# Mutations in a minibinder against a GPW/gp25 family protein

The target was a GPW/gp25 family protein from Campylobacterales.

Target sequence, possibly a single domain: MTLAARIIRILTTKLGERVGMPTYGSELYKLRDRALTPETRLLFTKYCKEAIERWEDVSVSSAKIKSFDAKSGKFSFLITLDDGETIEGAA

Starting binder sequence: MSDREEFRRAFRLFMRLLGEDMREAARRSPGDDSPEAARRRALRAKIQLIDFLELFGEDVARRRRRAAS

All structures and binding effects described here were computed, not measured.

Variant 1. Q48R/D51E/L55W was predicted to render the binder less potent at binding than the starting design, the first parent sequence. In the binder's second helix, Q48 had grazed target K49, D51 had formed a salt bridge with target K64, and L55 had rested against target P38 and L42. The variant could not be placed reliably on the target, and no single mutation could be blamed.

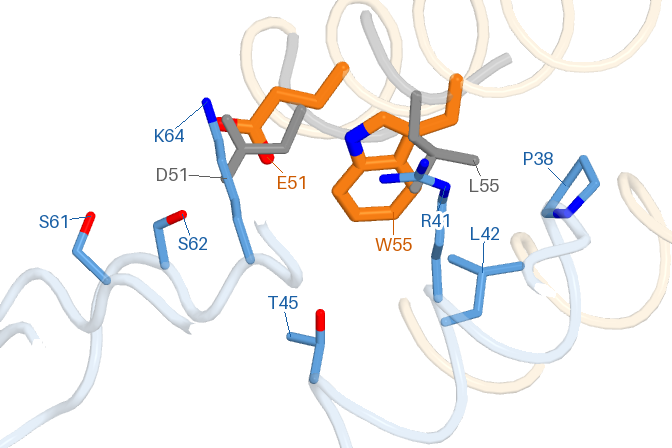
L55W and D51E near target P38, R41, L42 and K64, with old side chains gray, new ones orange and target residues blue. These views use one predicted model apiece and draw its polar contacts as dashes; some don't hold up in repeat predictions, and the text doesn't count them.

Variant 2. Relative to the parent sequence, R9M/R28M/R44I made the modelled interaction weaker. Binder R9 had only brushed target E39, but R28 and R44, one on each helix, had both formed salt bridges with target E53. No dependable binding mode emerged. Hydrophobic side chains cannot replace those charge pairs, which may explain the loss.

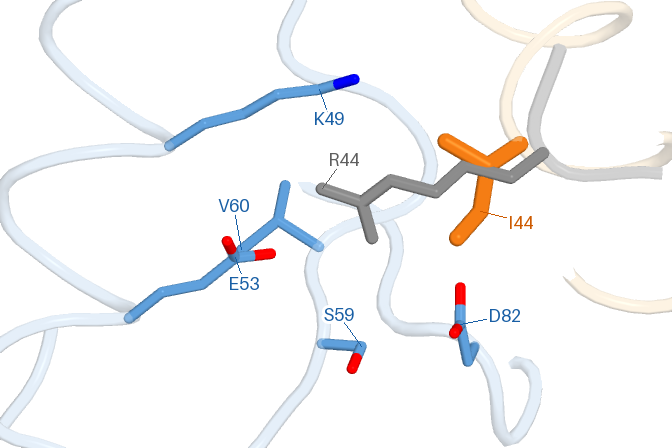
R44I, overlaid on the parent pose, near target K49, E53 and D82.

Variant 3. D51S was computed to be an affinity-reducing change. It removed the binder carboxylate that had paired with target K64, and the geometry of the complex became uncertain. Serine is short and neutral, so this single mutation suggested that an acid was useful here.

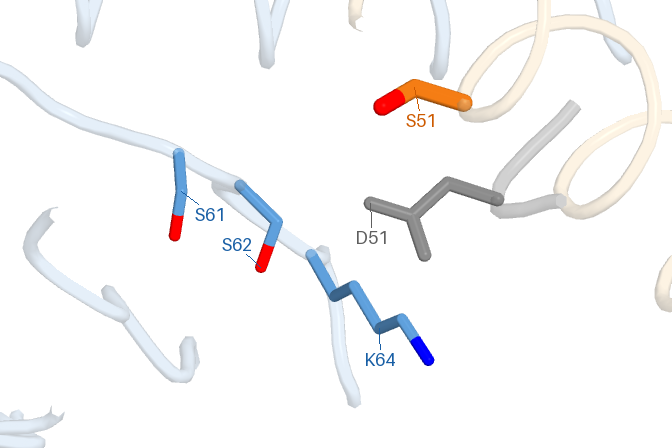
D51S beside target S61, S62 and K64.

Variant 4. L17E/F52L/E54R was expected to leave the binder less potent than the parent sequence. Binder L17 had lain against target L42 and K46, F52 had also met L42, and E54 had paired with target K64. The new side chains could not be located with confidence. A charge beside target L42, a smaller side chain at binder position 52, or repulsion from target K64 could each have contributed.

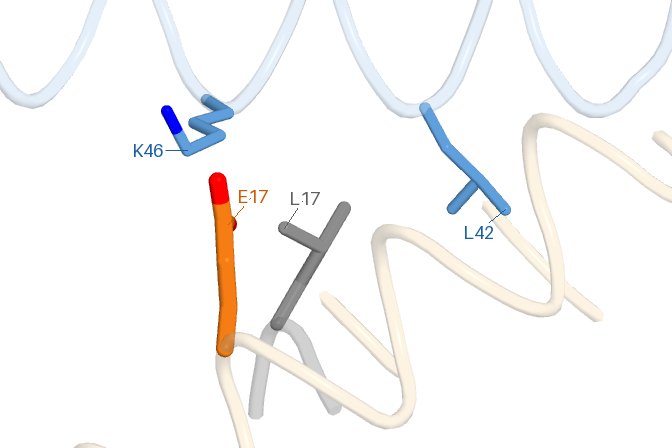
L17E, overlaid on the parent pose, near target L42 and K46.

Variant 5. F14L weakened the predicted interaction relative to the parent sequence. F14, in the binder's first helix, had been part of the hydrophobic group around target L42, and the variant had no well-defined placement. Leucine is also hydrophobic, so the size or shape of the ring probably mattered.

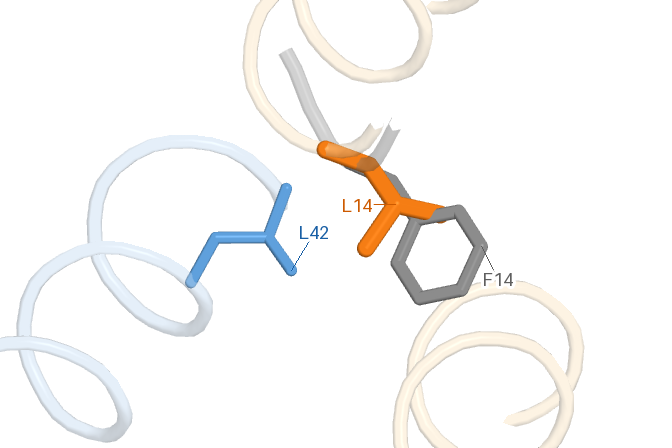
F14L beside target L42.

Variant 6. Q48N was an affinity-reducing mutation in the model. Binder Q48 had made only marginal contact with target K49, yet the shorter amide gave no reliable complex. That light contact did not readily explain the result.

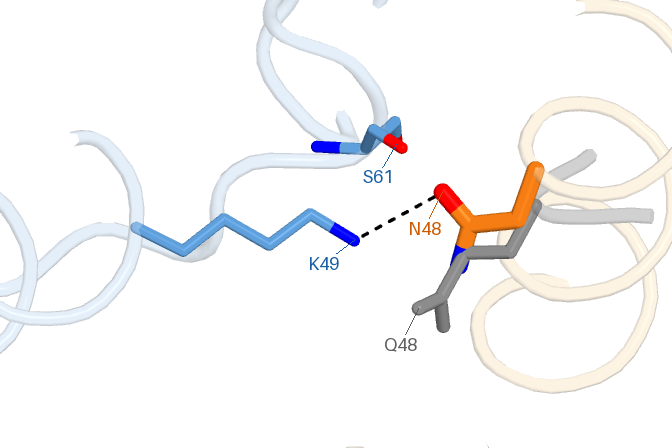
Q48N near target K49 and S61.

Variant 7. L55E was predicted to render the binder far more potent than the parent sequence. Binder L55 had contacted target P38 and L42, whereas E55 lay against target K64. Elsewhere, binder E6 gained contact with target P38, and binder D59 settled against target R41 in a salt bridge. The bridges from binder R44 to target E53 and from binder E54 to target K64 were lost. An acid plausibly suited the basic surface around target R41 and K64 better than leucine had. L55E was carried forward in the new parent sequence.

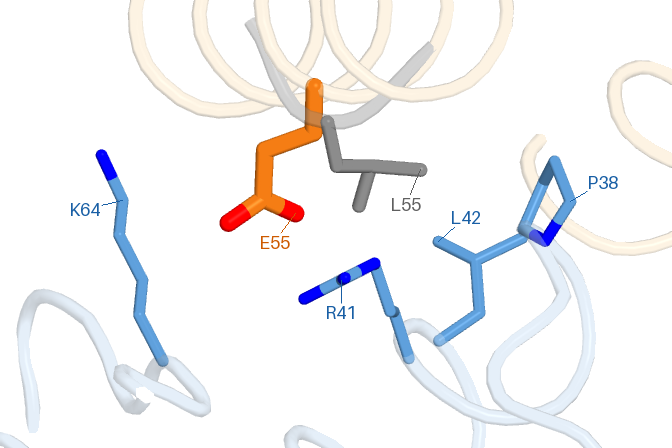
L55E among target P38, R41, L42 and K64.

Variant 8. Relative to the new parent sequence, F52W made the computed interaction much weaker. Binder W52 still contacted target L42, as F52 had, and binder E20 no longer sat close to the like-charged target E50. These contacts did not account for the drop, although the larger ring may have fitted less well.

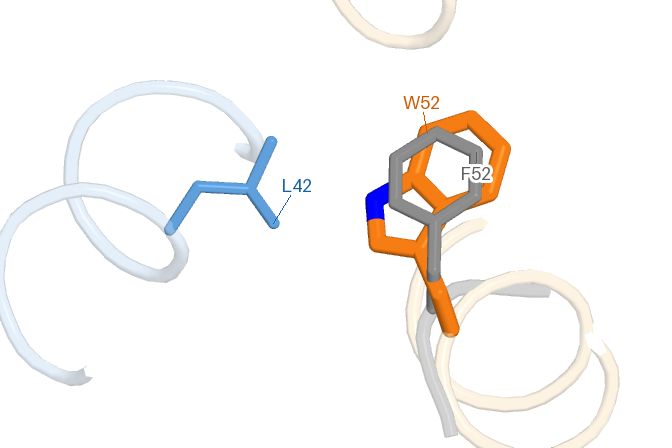
F52W beside target L42.

Variant 9. L13I was modelled as a strongly affinity-reducing change. L13, in the binder's first helix, had nestled against target E39 and L42, but no trustworthy arrangement was found with isoleucine. The two residues are the same size, so branching nearer the backbone may have disturbed the packing or the helix.

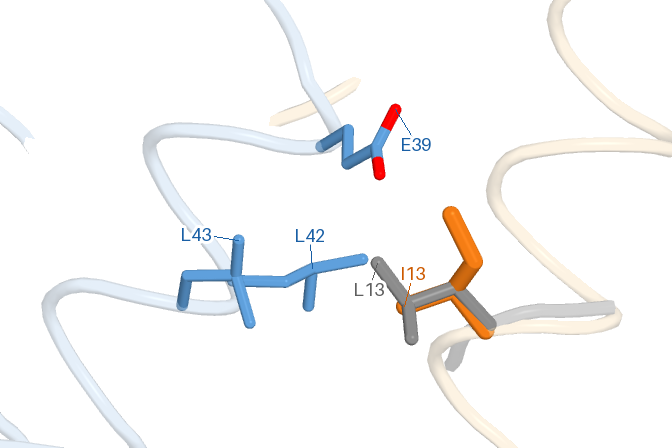
L13I near target E39, L42 and L43.

Variant 10. L13Q/R44E/D59K was expected to make the binder far less potent than the parent sequence. Binder L13 had contacted target E39 and L42, R44 had bridged to target D82 while lying near target K49, and D59 had met target P38 and paired with R41. The variant's interface was unresolved. Lost hydrophobic contact and either charge reversal were all plausible causes.

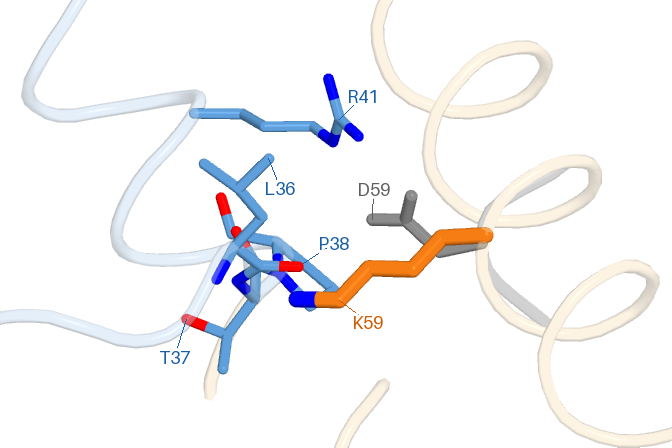
D59K, overlaid on the parent pose, near target T37, P38 and R41.

Variant 11. E20R made the predicted interaction much weaker than that of the parent sequence. Binder E20, in the first helix, had been close to target E50, so arginine might have turned repulsion into attraction. Instead, the model gave no convincing complex, which the earlier contact left unexplained.

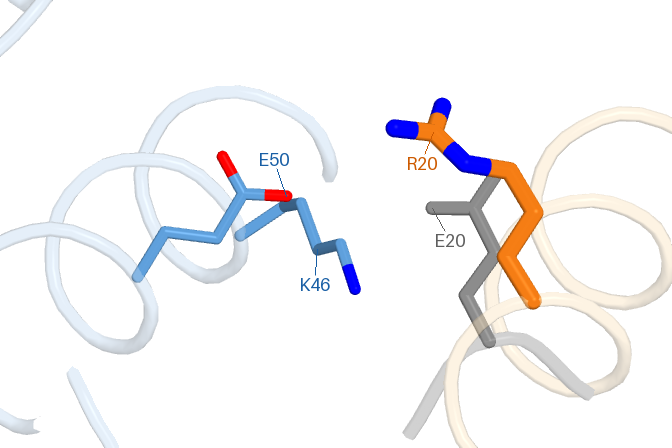
E20R near target K46 and E50.

Variant 12. L13N/L17M/D59Y was computed to reduce affinity greatly. Binder L13 and L17 had both helped to cover target L42, and binder D59 had formed a salt bridge with target R41. No new contacts could be assigned reliably. Altered hydrophobic packing and the missing acid may both have hurt, but their effects could not be separated.

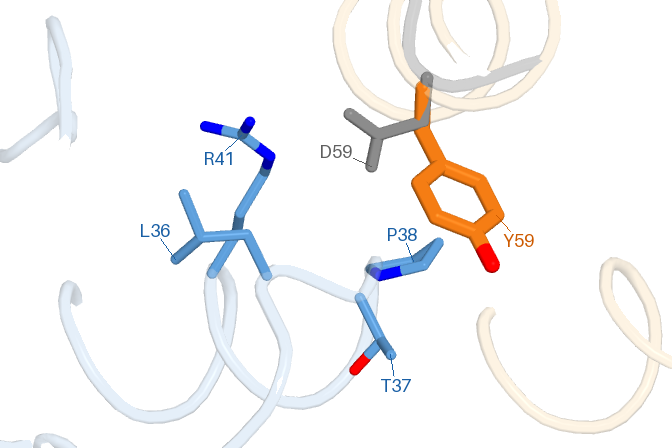
D59Y, overlaid on the parent pose, near target T37, P38 and R41.

Variant 13. R9N/D51N/F52E was predicted to leave the binder much less potent than the parent sequence. Binder R9 and D51 had formed salt bridges with target E39 and K64, respectively, and binder F52 had leaned on target L42. The binding mode became uncertain, perhaps because two charge pairs were removed while an acid entered the hydrophobic group.

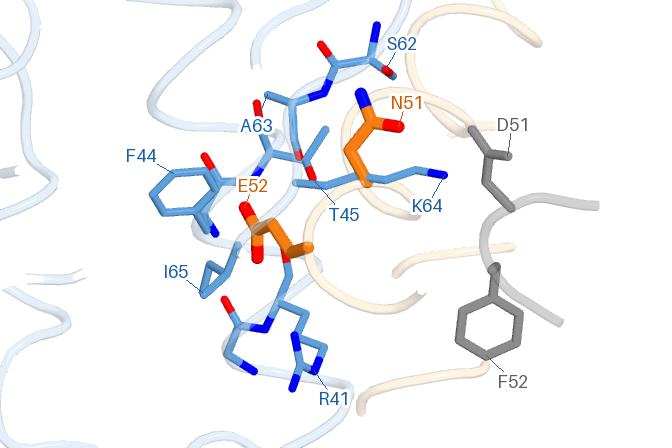
D51N and F52E, overlaid on the parent pose, near target R41, F44, T45 and K64.

Variant 14. Relative to the parent sequence, G19P/A26R/I47T made the modelled interaction far stronger. None of the original residues had made lasting contact with the target. Neither did P19 or R26 in the binder's first helix, and T47 in the second only grazed target S61. However, binder R28 gained packing against target E53, and binder R44 recovered its salt bridge to that residue. The benefit may have come indirectly, through a shift in the helices, and could not be credited to one mutation. All three joined L55E in the parent sequence.

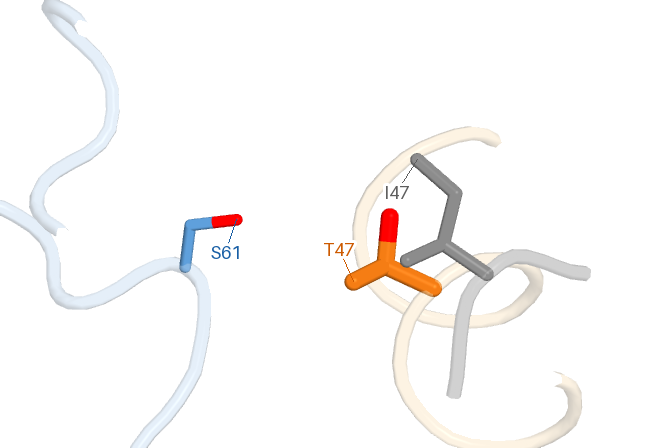
I47T beside target S61.

Variant 15. R12A was predicted to be a roughly affinity-neutral change. Neither arginine nor alanine at this position in the binder's first helix kept contact with the target, consistent with the lack of effect. The mutation was not retained.

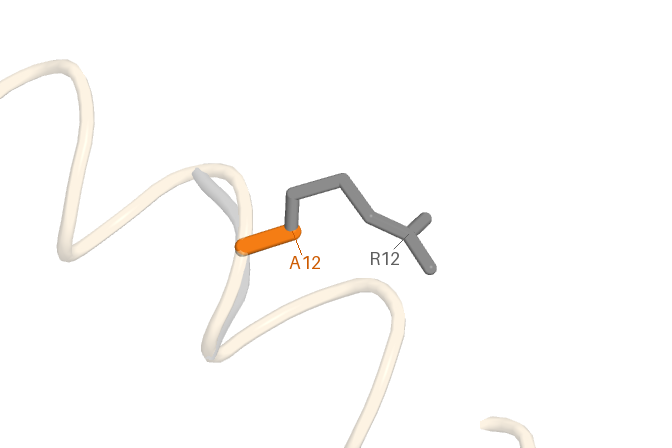
R12A, with no target residue close enough to be drawn.

Variant 16. A10S was expected to leave the binder about as potent as the parent sequence. A10, in the binder's first helix, had lightly touched target P38, E39 and L42, whereas S10 sat more firmly against E39. Either small side chain appeared to fit, and the parent sequence was kept.

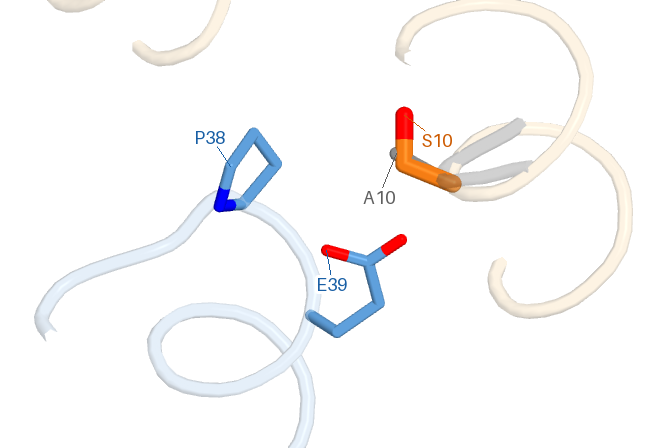
A10S near target P38 and E39.

The best design was variant 14, which carried G19P/A26R/I47T/L55E relative to the start. It was predicted to bind far better than the starting design, and its interface was modelled with confidence.

Final binder sequence: MSDREEFRRAFRLFMRLLPEDMREARRRSPGDDSPEAARRRALRAKTQLIDFLEEFGEDVARRRRRAAS

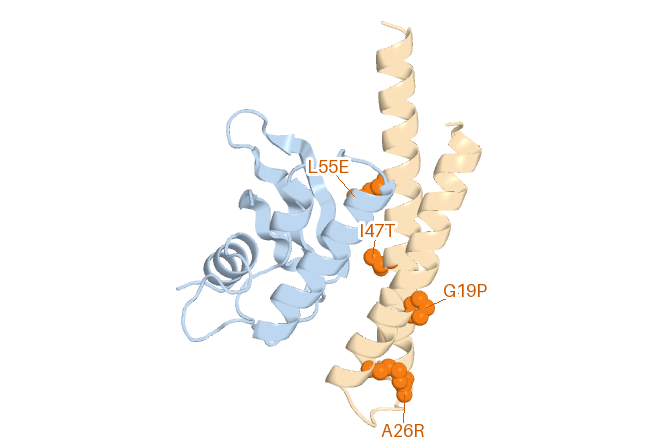
The whole final complex, with the target pale blue, the binder pale orange and side chains that differ from the start as orange spheres.

Overall, the predictions favored a hydrophobic center flanked by matched charges. Binder L13, F14, L17 and F52 gathered around target L42, while binder F56 covered target P38. Shape appeared to matter, since leucine was preferred to isoleucine at 13, and phenylalanine to leucine at 14 and to tryptophan at 52. Around this center, the favored design set acids at binder positions 51, 55 and 59 against target R41 and K64, with single mutations supporting D51 and E55. It also paired binder R28 and R44 with target E53, binder R9 with target E39, and binder D21 with target K49.

The predictions tolerated R12A and A10S, and supported P19, R26 and T47 as a set. They argued against reshaping the hydrophobic center or making it polar, removing the acid at binder position 51, shortening binder Q48, or reversing the charge of binder E20 merely because a like charge lay nearby.